User: The target is the ApeI dehydratase-like domain-containing protein from a Gammaproteobacteria bacterium.

Target sequence: MLEFDSVDWSDQPPQLVARCRLRADLASFRGHFPSRPLLPAVSQLLIVQDLAARRWGPIVAASRFKFIAPLVPGDTLTVRITPRAASRLDVEIIKQENVATKGTLTVAEP

Starting binder: MKLTEKALKFLDALNEFSYDSITKGGSDDVLDIKEKDGIWEISINDKKVSSVTREELIEIFKSAL

Here is the predicted structure of the unmutated complex.
């Protein structure tokens, strides 16, 4: 189970910022690639969807996701979620000041 | 709980996409997952690859824990 060191809301600019370190013993790393443990995309989407849904409600789409750099055991991650117009949330997963994953989530209308 | 064959296909498409993107030195390929009429569809570069029900998607995420 992934645990966040912090989850903070900012008002200017409006955004959610969560930080965590990827522990080597996370179940997400098991069996995926014995010689190359990588955080799989399903785990990354679960992380961002969970953070977003807690704040903004149910998510109905993940759009235009790119996986740019591997997320590996020992990495310290910053997840940044920025609300935009029309129920969209811009998402970045950042390691060491570089974007490793980016995309857009869509919140269900009330 | 066991995933259906459709859910396994969806999960494999998702994880293989990210693995291939990273191992090939980065890619401009994009992934989309969208709900329509109770069905969740995964697309790569705007081409549908697989679909699952909401219940199947929930089980896919539970398997990632």
């Amino acid at each position: 189970m992934l645990e966040f060191d912090s989850v903070d809301w900012s008002d200017q600019p409006p955004q959610l910022v969560a930080r965590c370190r990827l522990r080597a013993d996370l179940a997400s790393f098991r069996g995926h690639f014995p010689s190359r443990p990588l955080l799989p995309a399903v785990s990354q989407l679960l992380i961002v969807q969970d953070l977003a849904a807690r704040r903004w409600g149910p998510i109905v789409a993940a759009s235009r996701f790119k996986f740019i750099a591997p997320l590996v055991p020992g990495d310290t991650l910053t997840v940044r979620i920025t609300p935009r117009a029309a129920s969209r949330l811009d998402v970045e997963i950042i390691k060491q000041e570089n974007v490793a994953t980016k995309g857009t989530l869509t919140v269900a209308e009330p | 709980m066991k995933l259906t064959e459709k859910a396994l296909k969806f999960l494999d498409a998702l994880n293989e996409f990210s693995y291939d993107s990273i191992t090939k030195g980065g890619s401009d390929d994009v992934l989309d997952i969208k709900e329509k009429d109770g069905i969740w569809e995964i697309s790569i570069n705007d081409k549908k690859v697989s679909s699952v029900t909401r219940e199947e998607l929930i089980e896919i995420f539970k398997s990632a824990l």

Reply: All structures and binding effects discussed here are computed predictions, not measurements.

User: Would ordering the binder with D28→N, D29→Y and D32→P give me a better one than I have now?

Reply: No, a far worse binder is predicted. Binder loop residues D28 and D29 only graze the target, but D32, in the first strand, lies against target S63 and forms a backbone hydrogen bond and a salt bridge with target R64. The variant has no reliable docked structure. Proline may distort the strand, though this round cannot separate the changes. The starting design remains the current lead.

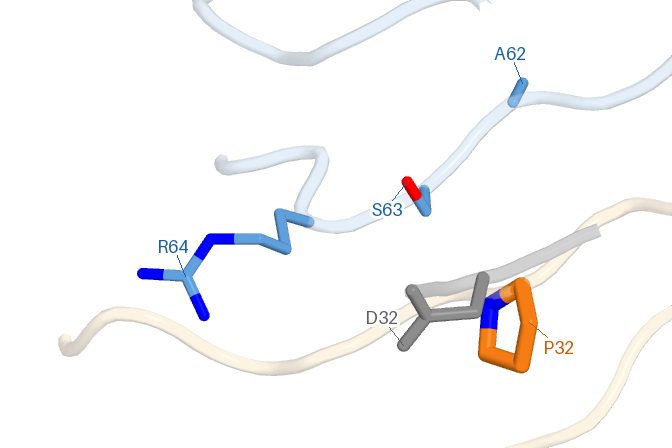
Binder D32→P beside target A62, S63 and R64, with the old side chain gray, the new one orange and target residues blue. Each close-up shows one of several predicted models, with close polar atoms joined by dashes; the description keeps to bonds found in a majority of the models.

User: If we make K34→V, do we lose affinity?

Reply: No, predicted affinity is kept. In the binder's first strand, K34 brushes target V60 and A61, while valine settles against A61. Valine suits strands, but the added contact brings no clear gain, so K34 stays.

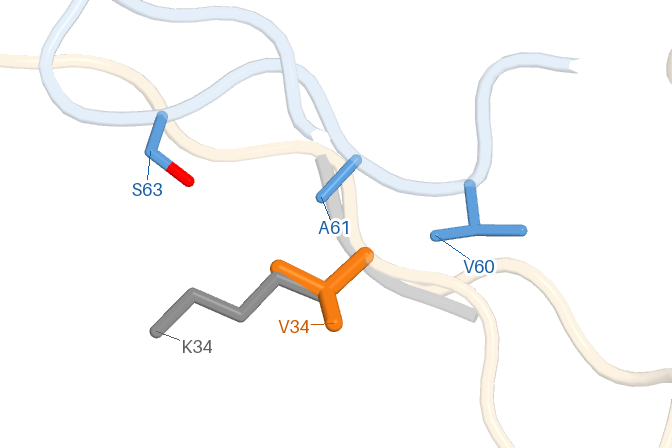
Binder K34→V with target V60, A61 and S63.

User: Does the binder bind the target better with L65→Q?

Reply: Yes, it is predicted to bind better. Both leucine and glutamine at the binder's last position rest against target L46, so the contacts don't explain the gain. A polar side chain may suit a chain end that is probably partly exposed. Q65 joins the current lead.

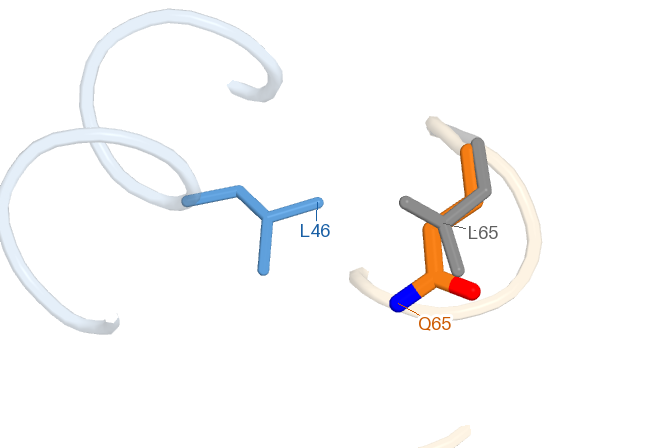
Binder L65→Q with target L46.

User: Classify the effect of I22→V, I60→L and F61→H on binding as increased, decreased or unchanged.

Reply: Decreased, and greatly, in the prediction. Binder V22 keeps isoleucine's contacts with target F67, A69 and P70, and position 60 remains peripheral. F61, in the binder's second helix, covers target V42, L45 and L46, whereas histidine reaches only L46. Binder N15 also loses its hydrogen bonds to the target backbone. A smaller, polar ring plausibly suits this hydrophobic patch poorly, but its effect is not isolated. All three changes are dropped.

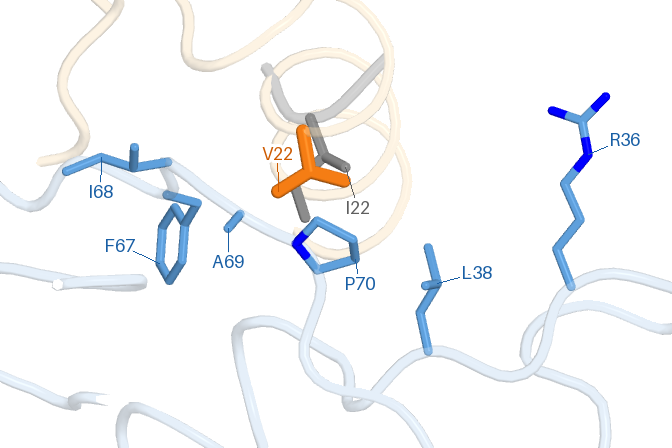
Binder I22→V with target R36, L38, F67, I68, A69 and P70.

User: Evaluate S18→N, G26→N and D32→P: better binder, worse binder or equivalent?

Reply: A much worse binder is predicted, with no dependable binding arrangement. In the current lead, S18 of the first helix sits against target A41 and F67, and loop residue G26 skims target F67 and I68. Larger residues could crowd either site. D32→P also appeared in the first round, which makes it a suspect without proving it responsible. The lead stands.

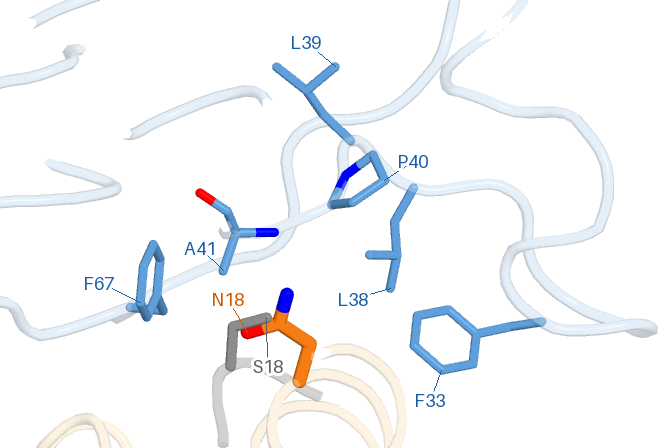
Binder S18→N with target F33, L38, L39, P40, A41 and F67.

User: Would you expect N15→D, D46→Y and A64→L to loosen this binder's hold on the target?

Reply: Yes, the predicted hold loosens sharply. N15, in the binder's first helix, hydrogen-bonds to the backbone of target A41 and V42; aspartate instead bonds to target H32 and touches F33. Binder Y46 replaces a salt bridge to target R64 with a hydrogen bond. Binder L64 adds contact with target L46 but lacks alanine's backbone bond to target S28. Any of these losses could contribute, and none of the changes is kept.

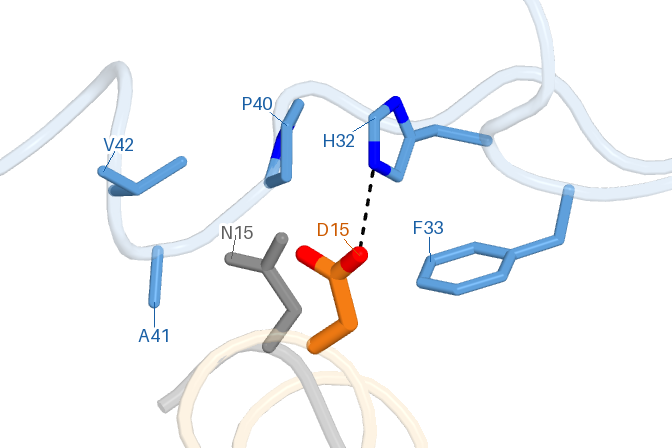
Binder N15→D with target H32, F33, P40, A41 and V42.

User: Would ordering K34→V, now alongside Q65, give me a better binder?

Reply: No, an equivalent one is predicted. Valine again turns a glancing approach to target V60 and A61 into firmer contact with A61, apparently too little to matter. The current lead keeps K34.

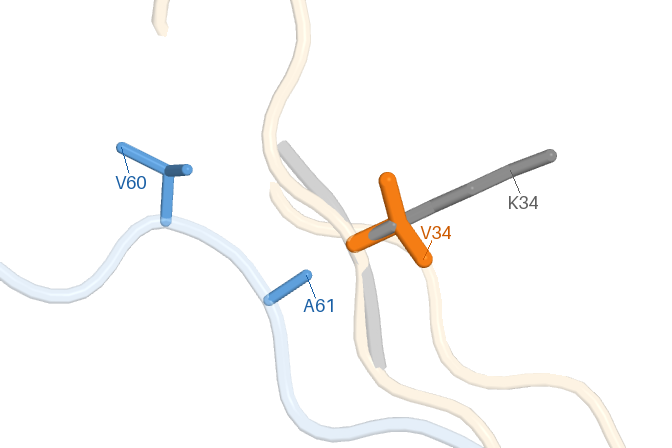
Binder K34→V with target V60 and A61.

User: If we make S27→T, do we lose affinity?

Reply: No, we gain predicted affinity. Either residue in this binder loop only grazes target K66. Elsewhere, binder S21 gains a hydrogen bond to the backbone of target F67 and binder K34 settles onto target A61, although D32 loses its salt bridge to target R64. Branched threonine may help indirectly by shaping the loop. T27 is carried forward.

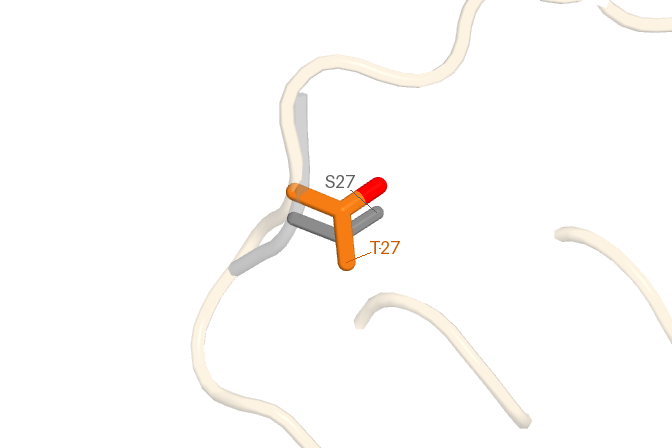
Binder S27→T, with no target residue close enough to be drawn.

User: Does the binder bind better with D28→R, V30→W and E35→F?

Reply: No, predicted binding is far worse. The changed positions keep their contacts: 28 skims target K66, 30 lies against target R64 and K66, and 35 pairs its backbone with target V60. Binder N15 loses its bond to target A41. Arginine near those positive side chains may be repelled, and the aromatics may fit badly, but the cause is unresolved. The current lead is unchanged.

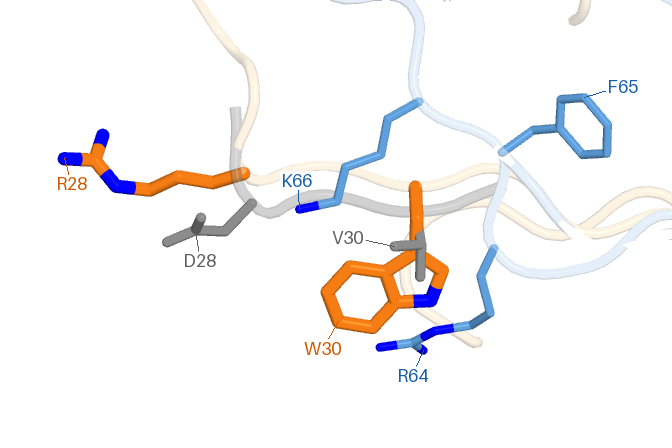
Binder V30→W and D28→R with target R64, F65 and K66.

User: Classify the effect of G25→N, G26→S and T27→S on binding.

Reply: Predicted binding is decreased. The binder's two loop glycines lose their light contact around target I68, while position 27 still grazes target K66. The bond from binder S21 to target F67, which arrived with T27, disappears. Undoing T27 could explain the drop, as could losing glycine's backbone freedom. The loop stays as it was.

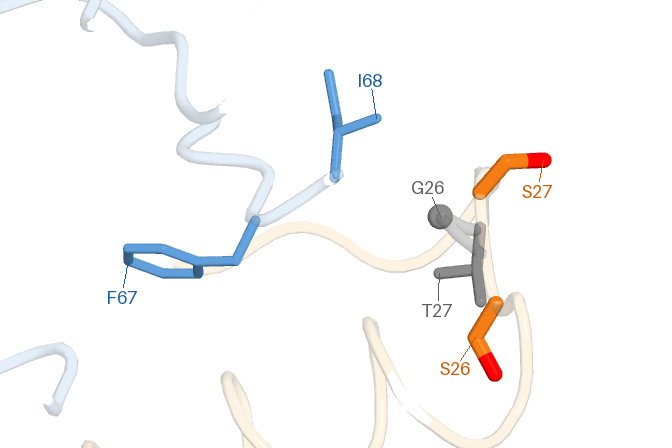
Binder T27→S and G26→S with target F67 and I68.

User: Evaluate I60→T: better, worse or equivalent?

Reply: Far worse, by prediction. I60, in the binder's second helix, only just reaches target V42, and threonine has no lasting target contact. The first helix suffers too: binder L11 leaves target V42, and L14 leaves target A41 and L45. This suggests that isoleucine's hydrophobic bulk helps position the binder's helices. I60 is retained.

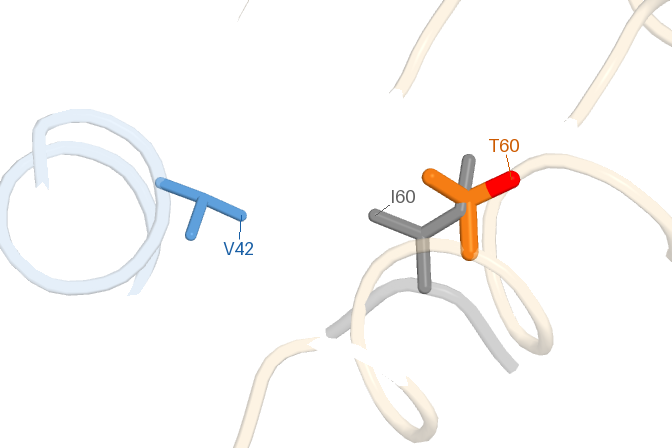
Binder I60→T with target V42.

User: Would you expect N15→M to loosen the hold?

Reply: Yes, it loosens greatly in the prediction. Methionine lies against target H32, F33 and P40, but its side chain cannot replace asparagine's hydrogen bonds to the backbone of target A41 and V42. Binder L11 and L14 also lose hydrophobic contacts. The new packing seems a poor trade, and N15 stays.

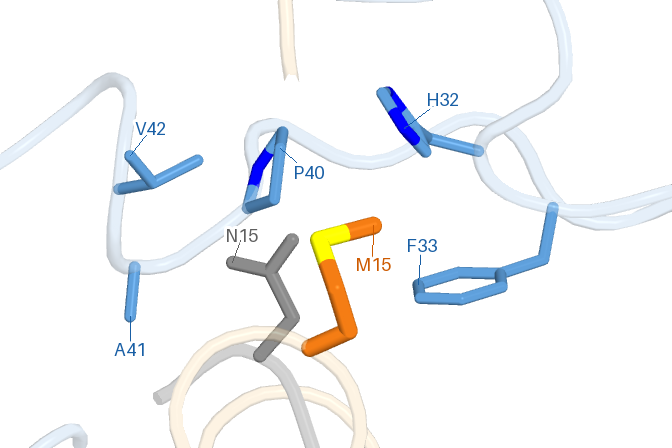
Binder N15→M with target H32, F33, P40, A41 and V42.

User: Would ordering N15→L give me a better binder?

Reply: No, a far worse one is predicted. Leucine is close to asparagine in size but only brushes target H32, F33, P40 and V42. The backbone bonds vanish, and binder L11 and L14 again lose contacts. Together with aspartate and methionine, this suggests that the site prefers a neutral amide, able both to donate and to accept hydrogen bonds. The current lead keeps N15.

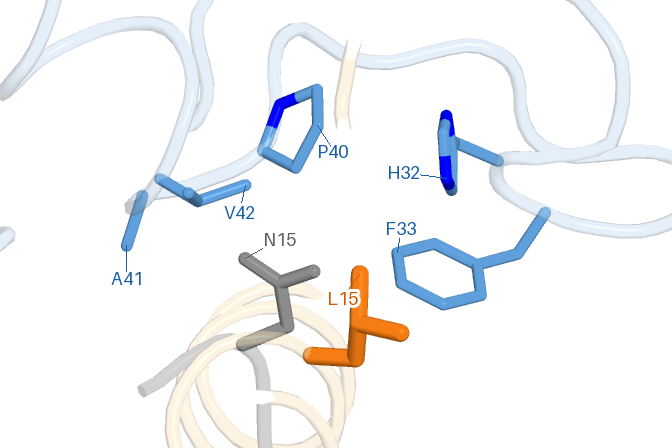
Binder N15→L with target H32, F33, P40, A41 and V42.

User: If we make G25→A, do we lose affinity?

Reply: Yes, predicted affinity falls steeply. Glycine's faint contact with target I68 goes, binder L14 leaves target A41 and L45, and binder N15 loses its bond to A41. The loop may need a backbone shape that glycine adopts most easily, which would also fit the earlier round with asparagine here. G25 remains.

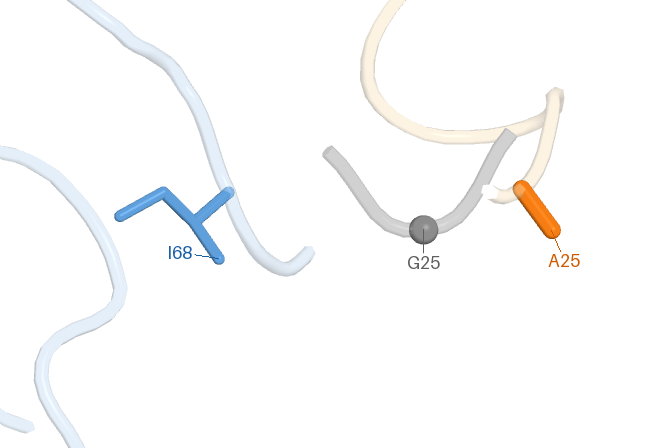
Binder G25→A with target I68.

User: Does the binder bind better with F17→I?

Reply: No, predicted binding is about the same. Both side chains on the binder's first helix meet target F67, so an aromatic ring seems unnecessary. Binder N15 loses its bonds to the target backbone, while S18 gains one to target A41 and touches target F33 and L38. That may compensate, and it shows that losing N15's bonds does not always bring a predicted penalty. F17 stays.

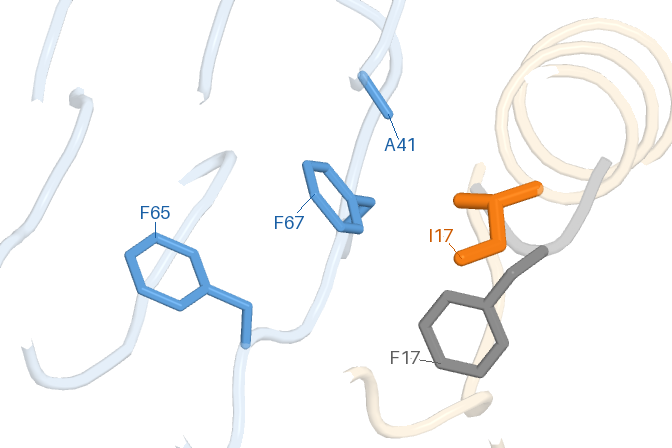
Binder F17→I with target A41, F65 and F67.

User: Classify the effect of L31→A on binding.

Reply: Essentially unchanged, as predicted from the structure. This binder strand position pairs with target R64 and F65 through backbone hydrogen bonds, which alanine preserves. Elsewhere, binder D28 gains a salt bridge to target K66, and K34 leaves target A61. The backbone appears to matter more here than the side chain. The current lead keeps L31.

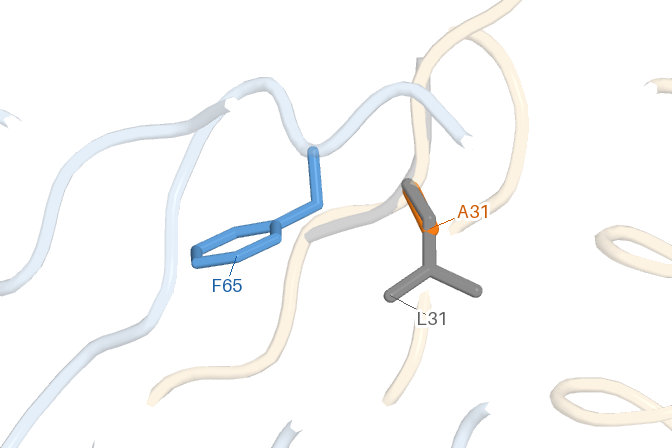
Binder L31→A with target F65.

User: Evaluate L14→I, K34→V and R54→S: better, worse or equivalent?

Reply: A better binder is predicted. I14 meets the same target residues as leucine, A41, V42 and L45, and V34 rests on target A61 as lysine did. Position 54, in the binder's second helix, has no lasting target contact either way. These contacts don't explain the gain. K34→V alone made little difference in earlier leads, but no single change can be credited. All three are carried forward.

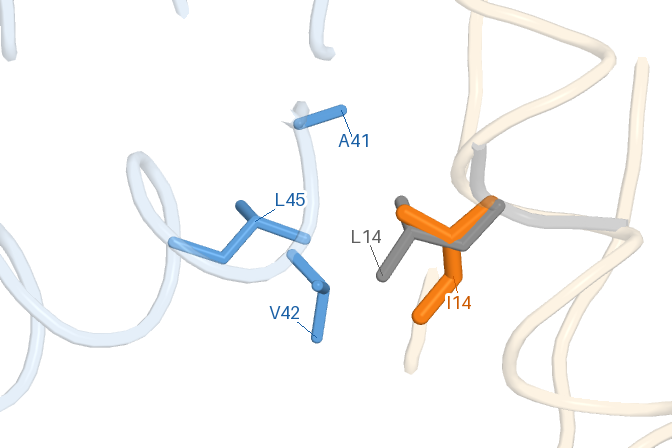
Binder L14→I with target A41, V42 and L45.

User: Which design is best overall, and what does this target want from a binder?

Reply: The best combines L14→I, S27→T, K34→V, R54→S and L65→Q. It is predicted to bind far better than the starting design, with a confidently modelled interface.

Final binder: MKLTEKALKFLDAINEFSYDSITKGGTDDVLDIVEKDGIWEISINDKKVSSVTSEELIEIFKSAQ

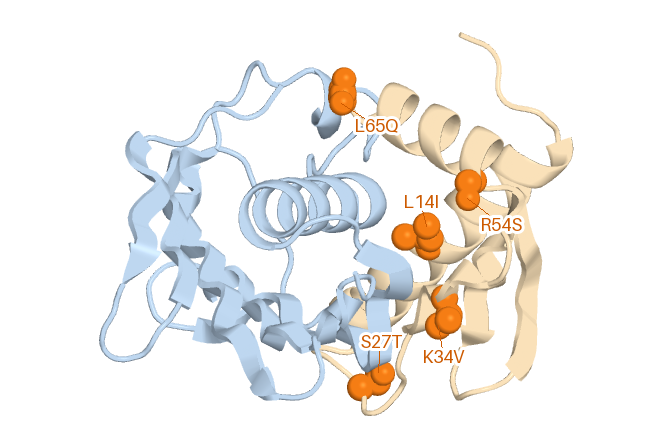
The whole final complex, with the target pale blue, the binder pale orange and side chains that differ from the start as orange spheres.

The predictions favor hydrophobic cover for target A41, V42, L45 and L46, supplied by binder L11, I14 and F61, with I60 apparently supporting them. Beside this patch, they favor asparagine at binder 15, bonding to the backbone of target A41 and V42.

Target F67 is met by binder F17, S18 and I22, and its backbone by S21. Position 17 accepts isoleucine too, while binder Y19 covers target F33 and L38.

Binder residues 31 to 35 pair with the target strand running from V60 to F65. Side chains at 31 and 34 have some latitude, and the salt bridge from binder D32 to target R64 appears dispensable. Around the edges, the predictions favor glycine at binder 25, threonine at 27 and glutamine at 65.

They argue against hydrophobic replacements at binder 15, threonine at 60 and alanine at 25. Proline at 32, aspartate at 15, histidine at 61 and bulky replacements at 28, 30 and 35 also look risky, though each appears only in combination with other changes.